Side-chain replacements in a minibinder against a bacterial tetraphosphatase

The target is the symmetrical bis(5'-nucleosyl)-tetraphosphatase of Geobacillus stearothermophilus: MAAIFHDYAKFRPVEEMKQIILAHNMPNDLLAYNSELWHAPVGAYLVQTEVGIDDPDVLDAIRYHTSGRAGMTLLEKIIYLADYIEPGRKFPGVEEVRRLAEEDLDHALLQAVKNTIAFLLEKRQLIYPDTIHAYNSLVREVKGEEKQ

The starting binder has 86 residues: MSDEFAILRALIKFMALGRGGDSDRDRIQEEKEGVKELAEEFRDPAVISAIAALMFTKFLREAEDEEELEEAKEVLKEILEFIEER

Backbone model:
């Protein structure tokens, strides 16, 4: 668990990420939300501009891996879910998502996004609009599959 | 040809490994080798690039100075070159 970034997340990258968001015309409303949402779009920006990854499918998978979005591609779903269920995660409900992820990608994702929204509601924290869009999109996808 | 569940299981297994590194630099090198091992198993460049970039965003959150960030960028470039040779 501790071998993969758990103990070091909170301090210096936050200020650097804020400056990148401000300087490079990312959605300014992002700064009004939890800073845990910032590293994904900043990371996508940095890998594109400083490392040279130009594949838009790869960049979008990084950009949206914390918030989600409506109409996620398969790559985006895989990366979102891998980050959500990684072994260091200990929050309530994660074990159900891990179990679902073995057999049903879309139901696992829906449960993960639902758990996130429920947590934010319980804590009266802001919910980034893309996360709501991800939830609605996944609900529609799952309901379409059930009627087949 | 990628099997979505095989890719996800490999990622989870990789992320479950306790690397035991005592410094951020040791962890960066161990993660590089892990991504190269995944690249031997999976031939989809987009999947491997996304995994490597995901690991970079985690180092971005953990970097304590510019030298650590630059090392992570160089590691990602090495991984991308490795992927491109295939």
């Amino acid at each position: 668990m501790a071998a993969i970034f758990h103990d070091y997340a909170k301090f210096r990258p936050v200020e650097e990420m804020k400056q990148i968001i401000l300087a490079h015309n990312m959605p300014n409303d992002l700064l009004a939300y939890n800073s845990e949402l910032w590293h994904a779009p900043v990371g996508a920006y940095l890998v594109q501009t400083e490392v040279g990854i130009d594949d838009p499918d790869v960049l979008d998978a990084i950009r949206y891996h914390t918030s989600g979005r409506a109409g996620m591609t398969l790559l985006e779903k895989i990366i979102y879910l891998a980050d959500y269920i990684e072994p260091g995660r200990k929050f309530p409900g994660v074990e159900e998502v891990r179990r679902l992820a073995e057999e049903d990608l879309d139901h696992a994702l829906l449960q993960a996004v639902k758990n996130t929204i429920a947590f934010l509601l319980e804590k009266r924290q802001l919910i980034y609009p893309d996360t709501i869009h991800a939830y609605n999109s996944l609900v529609r996808e799952v309901k379409g599959e059930e009627k087949q | 040809m990628s099997d979505e569940f095989a890719i996800l299981r490999a990622l989870i297994k990789f992320m479950a490994l306790g690397r035991g590194g005592d410094s951020d630099r040791d962890r960066i090198q161990e993660e590089k080798e892990g991504v190269k091992e995944l690249a031997e198993e999976f031939r989809d460049p987009a999947v491997i690039s996304a995994i490597a970039a995901l690991m970079f965003t985690k180092f971005l959150r953990e970097a304590e100075d510019e030298e650590e960030l630059e090392e992570a960028k160089e590691v990602l470039k090495e991984i991308l070159e490795f992927i491109e040779e295939r």

The site is largely helical. Binder helix 1 lies along target Leu74, Ala82 and Ile85, helix 3 meets target Val47, Ile62, His65 and Ile79, and helix 4 covers target Val51 and Ile53. All structures and binding verdicts here come from computation, not experiment. Each variant carries replacements in the binder and is compared with the baseline, the best design so far.

How does the variant with Ala16 to Trp and Leu76 to Trp stack up against the baseline on predicted binding?

Result: Roughly level, so neither is kept. Position 16 loses target Pro87, and Trp76 only grazes target Val51, where leucine rested. The larger rings seem to add no useful packing.

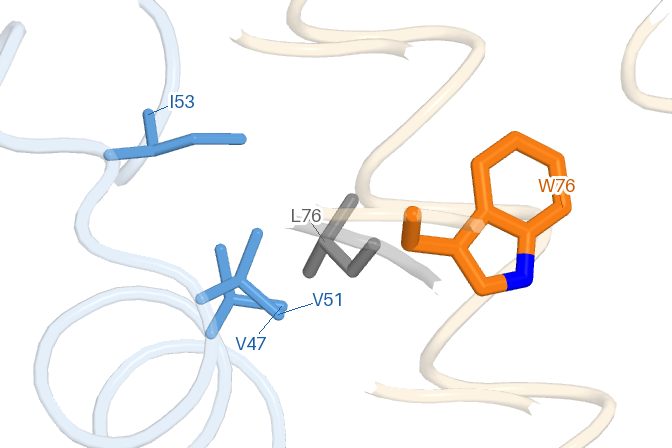
Leu76 to Trp near target Val47, Val51 and Ile53, with the old side chain gray, the new one orange and target residues blue. The close-ups each come from a single predicted structure, whose polar contacts are dashed; the discussion ignores those that don't recur across predictions.

Is it correct to say that Ser49 to Pro with Ala50 to Gly outperforms the baseline in predicted binding?

Result: Incorrect; it underperforms. Ser49 touches target Val58 and Ala50 meets target Leu75 and Ile79, but the variant cannot be placed reliably. Proline and glycine both tend to destabilize helices, so helix 3 may suffer.

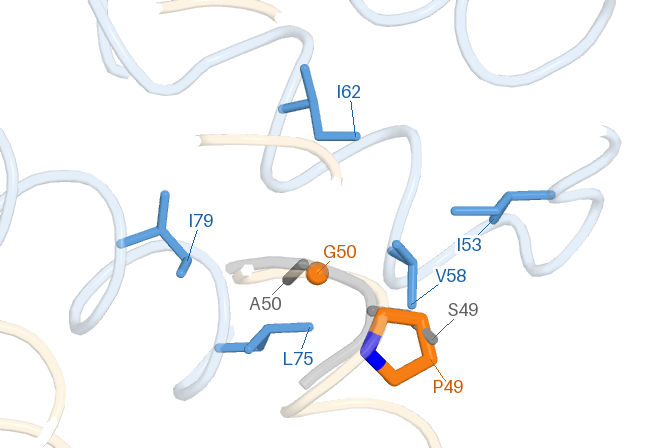
Ser49 to Pro and Ala50 to Gly near target Val58, Leu75 and Ile79.

Would Gly20 to Trp with Ala53 to Tyr hurt the binder's predicted grip?

Result: Yes, severely. Gly20 has no lasting contact, whereas Ala53 nestles against target Val47 and Ile62. Tyrosine plausibly overfills that space, though the variant has no dependable bound structure and neither replacement is tested alone.

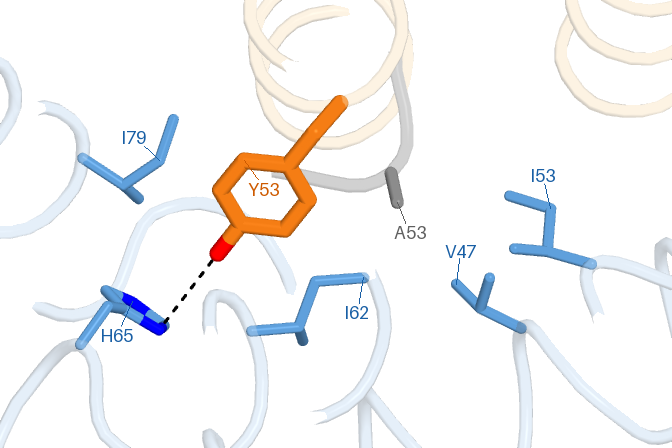
Ala53 to Tyr near target Val47, Ile62 and His65.

How does Thr57 to Ser compare with the baseline on modelled binding?

Result: About even, and threonine stays. Thr57 sits against target Gly43, while serine brushes target His39, Gly43, Ile62 and His65. Threonine's extra methyl group appears to matter little.

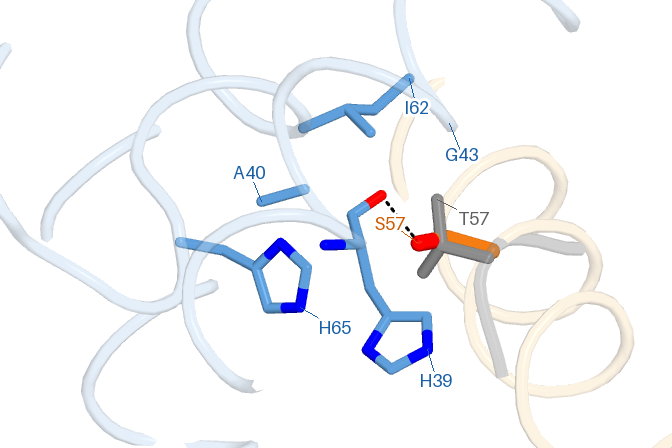
Thr57 to Ser near target His39, Gly43, Ile62 and His65.

Is it correct that Ile12 to Val beats the baseline in predicted binding?

Result: Correct, and Val12 is carried forward. Isoleucine contacts target Ile85; valine keeps that contact and adds target Ala82 and Pro87. Binder Phe5, Leu8 and Glu66 also gain target Leu105, Ile85 and Phe11, respectively. Trimming one carbon may let helix 1 settle closer.

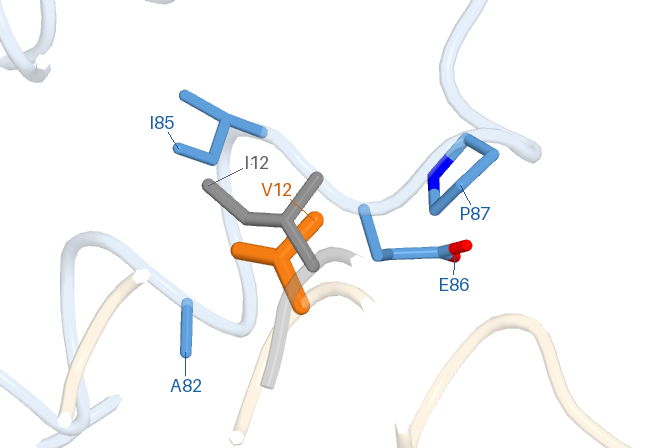
Ile12 to Val near target Ala82, Ile85 and Pro87.

Would Glu4 to Pro with Phe5 to Leu be expected to weaken binding?

Result: No, it should improve it, and both enter the baseline. Position 4 keeps target Leu74 and trades Leu105 for Ile78. Leu5 retains only Glu103 and Leu105 of the target stretch that phenylalanine covers. Helix 3 sheds some packing, but binder Lys58 and Arg61 gain salt bridges to target Asp83 and Glu36. Proline is tolerated near a helix's start and may suit this nonpolar patch, though the credit cannot be divided.

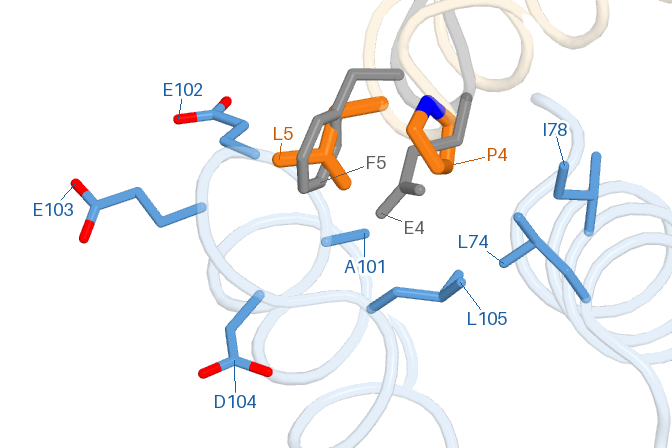
Glu4 to Pro and Phe5 to Leu near target Leu74, Ile78, Glu103 and Leu105.

Where does Pro4 to Ala with Leu54 to Phe stand against the baseline on predicted binding?

Result: Roughly level, so the baseline holds. Ala4 touches target Leu74 and Ile78 as proline does. Phe54 preserves leucine's contacts with target His65 and Ile79 and reaches Asp83, but its ring offers that carboxylate no hydrogen bond.

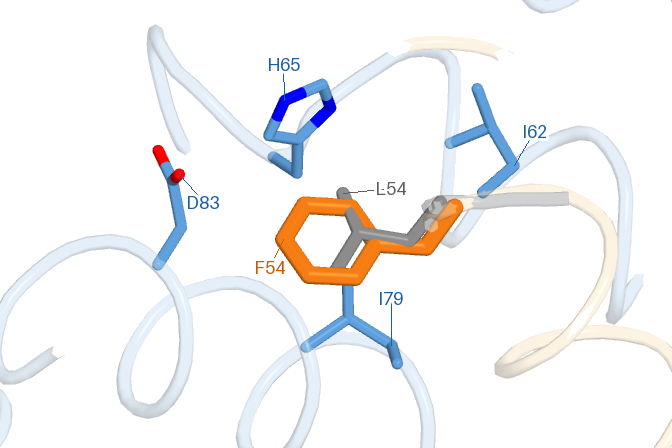
Leu54 to Phe near target His65, Ile79 and Asp83.

Is it fair to say that Ile7 to Val outperforms the baseline in computed binding?

Result: No; performance is on par, and Ile7 remains. Both residues lean on target Ile78, suggesting that either branched side chain suffices. A new contact between binder Ala63 and target Phe11 brings no evident benefit.

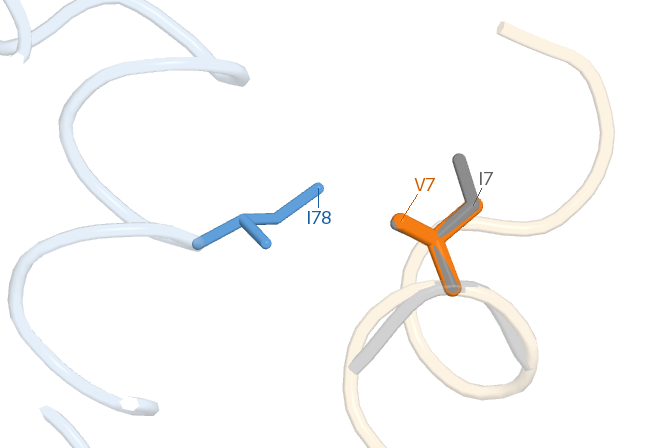
Ile7 to Val beside target Ile78.

Would Ile51 to Leu with Leu54 to Ala loosen the modelled grip?

Result: Yes. Position 51 loses its faint contact with target Ile79, while Ala54 leaves target His65 and scarcely reaches Ile79. Binder Ser49 and Ala50 lose packing too, and Arg61 takes over Lys58's salt bridge to target Asp83. A gap at position 54 is a likely cause, though not an isolated one.

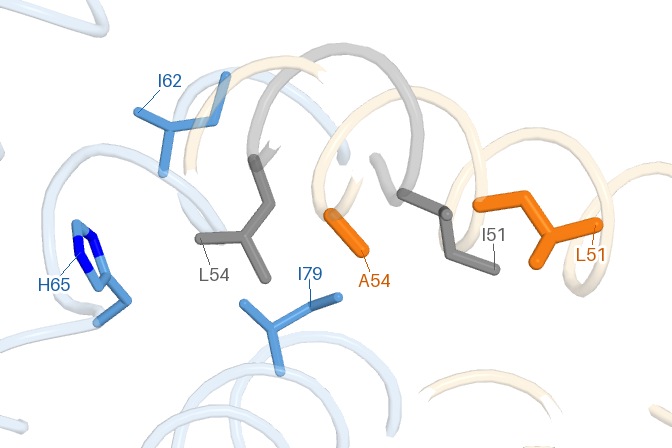
Ile51 to Leu and Leu54 to Ala near target Ile62, His65 and Ile79.

How does Leu8 to Tyr with Leu76 to Arg stack up on predicted binding?

Result: Far behind the baseline, with no trustworthy placement. Leu8 fits against target Leu81, Ala82 and Ile85, and Leu76 against target Val51. Either a bulky phenol or a charge could disrupt these nonpolar contacts.

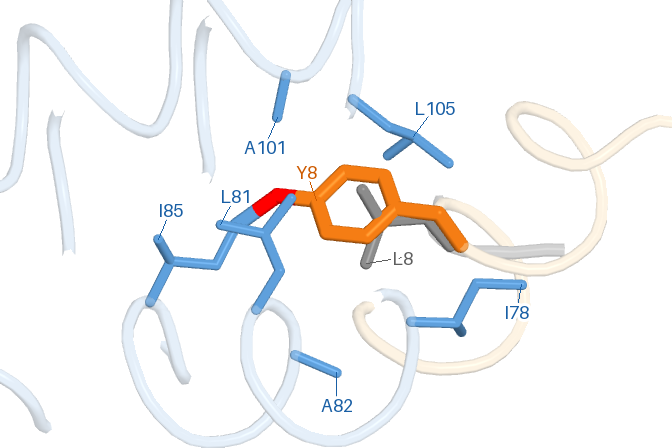
Leu8 to Tyr near target Leu81, Ala82 and Ile85.

Is it correct that Leu5 to Trp with Thr57 to Asn surpasses the baseline in predicted binding?

Result: Incorrect; it underperforms. Trp5 adds target Ala101 and Asp104 to leucine's contacts, while Asn57 only skims target Gly43, threonine's partner, and its surroundings. Binder Ile7 loses target Ile78, and binder Glu66 loses target Phe11. Wider contact at one spot may cost fit elsewhere.

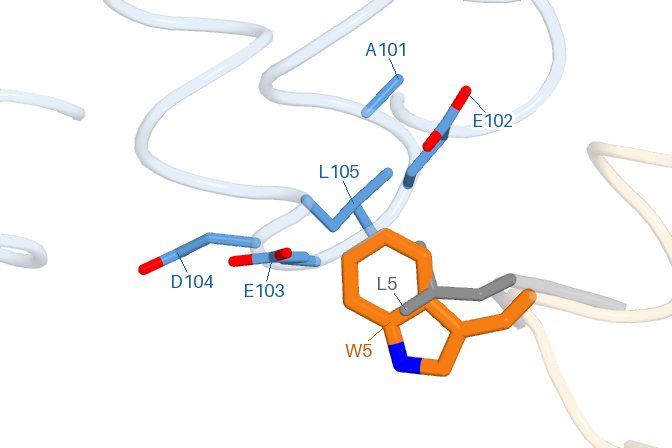
Leu5 to Trp near target Ala101, Glu103, Asp104 and Leu105.

Would Leu54 to Tyr with Arg61 to His hurt the predicted grip?

Result: No, it improves it, and both are adopted. Tyr54 keeps target His65 and Ile79 and adds a hydrogen bond to Asp83. His61 still touches target His39 but exchanges the Glu36 salt bridge for a hydrogen bond to the backbone of target Tyr8. Since the Phe54 variant comes out level, tyrosine's hydroxyl may be what helps, although histidine could contribute.

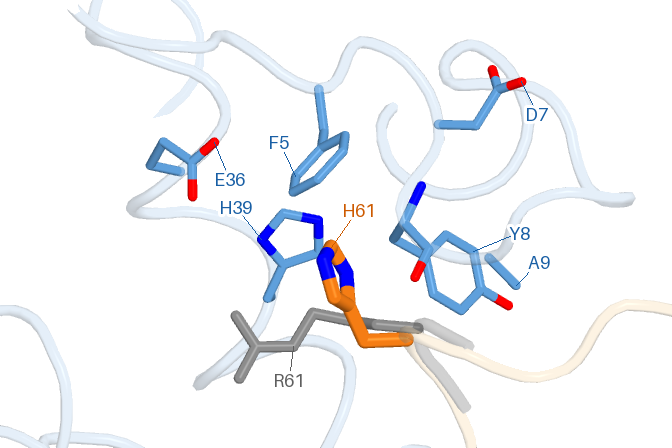
Arg61 to His near target Tyr8, Glu36 and His39.

How does Leu11 to Ile with Ala50 to Gly fare against the baseline on computed binding?

Result: Behind it. Packing on target Ala82 fades to a light touch with Ile11, and Gly50 loses target Leu75 and hardly meets Ile79. Both variants containing Gly50 fall back, which suggests, without proving, that alanine's methyl group is useful.

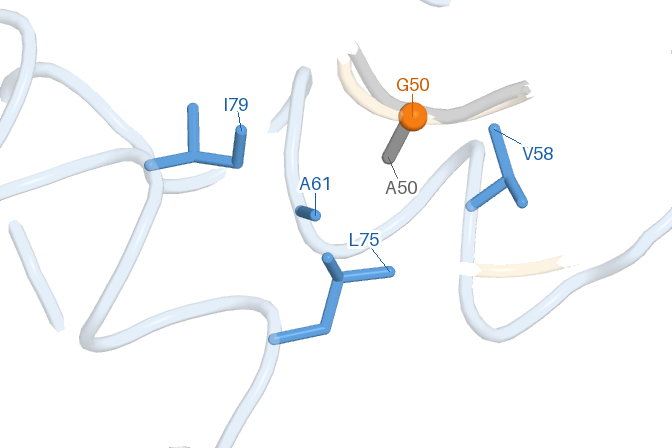
Ala50 to Gly near target Val58, Leu75 and Ile79.

Is it true that Leu8 to Tyr with Tyr54 to Arg outperforms the baseline in modelled binding?

Result: No; it underperforms by a wide margin. Tyr8 keeps target Leu81 but loses Ala82 and Ile85, and binder Met1 and Pro4 lose contacts too. Arg54 bonds with target His65 and Asp83, yet gives up Ile79 and approaches the positive target Arg89. Tyr8 appears in both large setbacks involving helix 1's leucine, so it may be too big for that pocket.

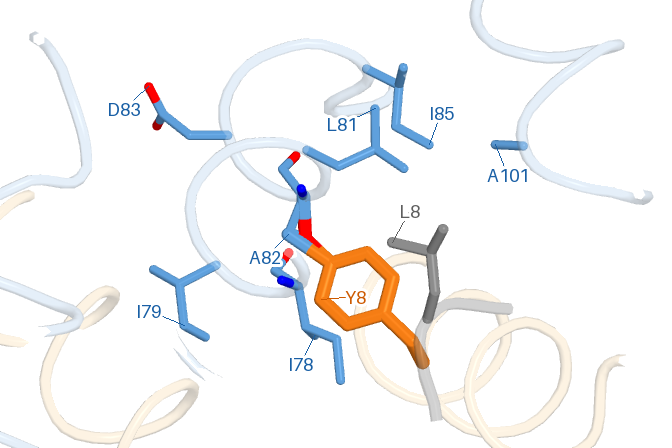
Leu8 to Tyr near target Ile78, Leu81, Ala82 and Ile85.

Would Leu76 to Met with Leu80 to Tyr be expected to hurt binding?

Result: Yes, it should weaken it. Position 76 still lies on target Val51 and position 80 on target Ile53, so the contacts do not explain the decline.

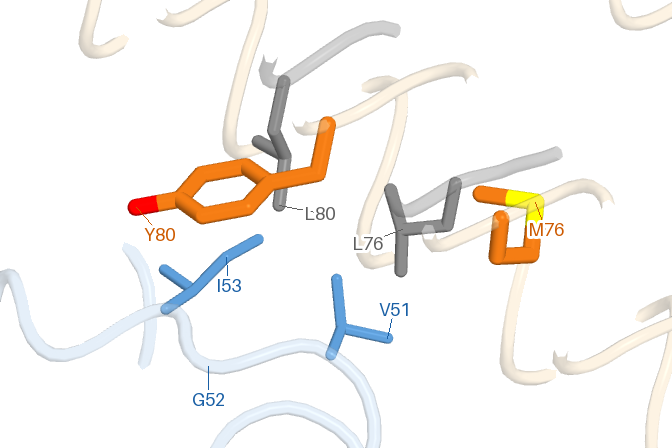
Leu76 to Met and Leu80 to Tyr near target Val51 and Ile53.

How does Met15 to Arg with His61 to Arg measure up on predicted binding?

Result: Roughly level, and neither is kept. Arg15 gives up target Ala82 and forms a salt bridge with target Glu86, which also gains a hydrogen bond from binder Tyr54. Arg61 retains target His39 but loses the backbone bond to target Tyr8. Histidine may be dispensable, unless the replacements offset each other.

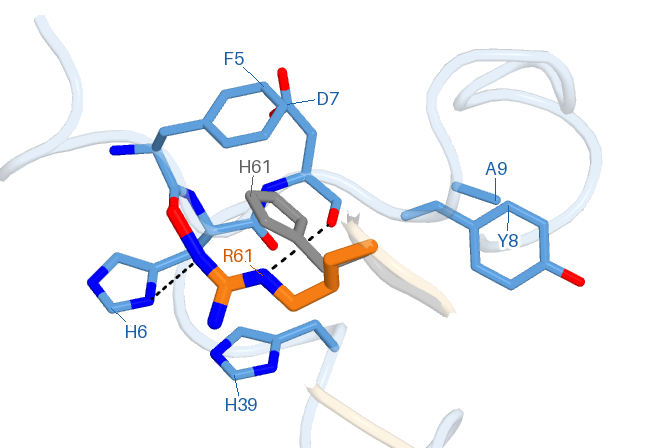
His61 to Arg near target Tyr8 and His39.

Is it correct that Ala16 to Leu with Leu80 to Lys beats the baseline in predicted binding?

Result: Incorrect; it falls behind. Leu16 stays on target Pro87, and Lys80 keeps target Ile53 while adding Gly52. The contacts give no clear reason, though a charge may be unwelcome beside that isoleucine.

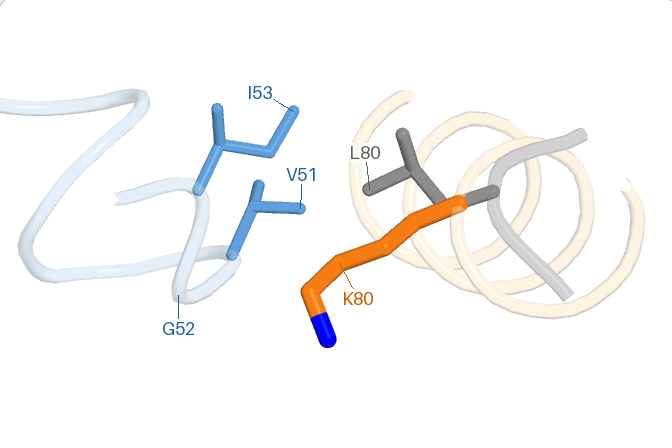
Leu80 to Lys near target Gly52 and Ile53.

Would Leu60 to Ile with Lys73 to Leu weaken the computed grip?

Result: Yes. Position 60 shifts from target Leu46 to target Phe5. Leu73 cannot make lysine's salt bridge to target Glu50 and only brushes Val51, while binder Glu66 loses its bridge to target Arg12. Lost charge pairing and altered packing could both contribute.

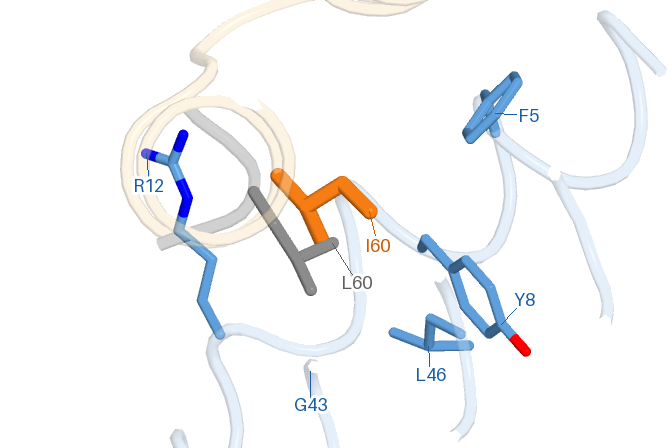
Leu60 to Ile near target Phe5, Arg12 and Leu46.

The best design overall, predicted to bind far better than the start, carries Glu4 to Pro, Phe5 to Leu, Ile12 to Val, Leu54 to Tyr and Arg61 to His: MSDPLAILRALVKFMALGRGGDSDRDRIQEEKEGVKELAEEFRDPAVISAIAAYMFTKFLHEAEDEEELEEAKEVLKEILEFIEER

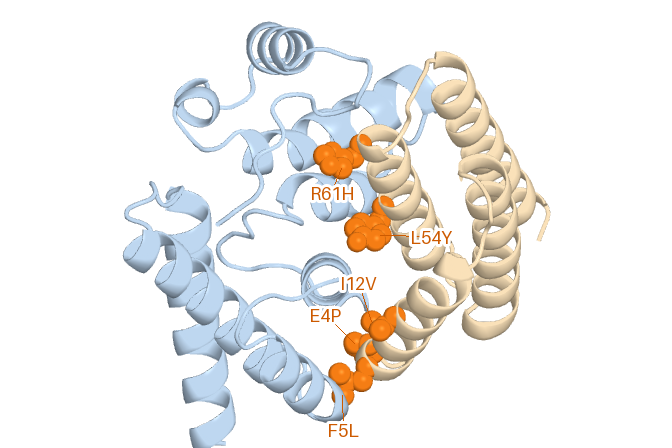
The final complex, with the target pale blue, the binder pale orange and side chains that differ from the start as orange spheres.

On binder helix 1, the predictions favor compact nonpolar side chains: proline or alanine at 4, leucine at 5, 8 and 11, and valine at 12, the only gain traced to a single replacement. On helix 3, they favor alanine at 50 and 53, and a tyrosine at 54 that covers target His65 and Ile79 while hydrogen bonding to Asp83. Position 57 accepts threonine or serine, and 61 appears to accept histidine or arginine. On helix 4, they favor keeping Leu76 and Leu80, along with Glu66 and Lys73 opposite target Arg12 and Glu50.

Judging from paired replacements, the predictions argue against tyrosine at binder positions 8 and 53, helix breakers at 49 and 50, alanine or arginine at 54, and positive charges at 76 and 80. This target appears to reward close fit and well-placed polar groups more than added bulk.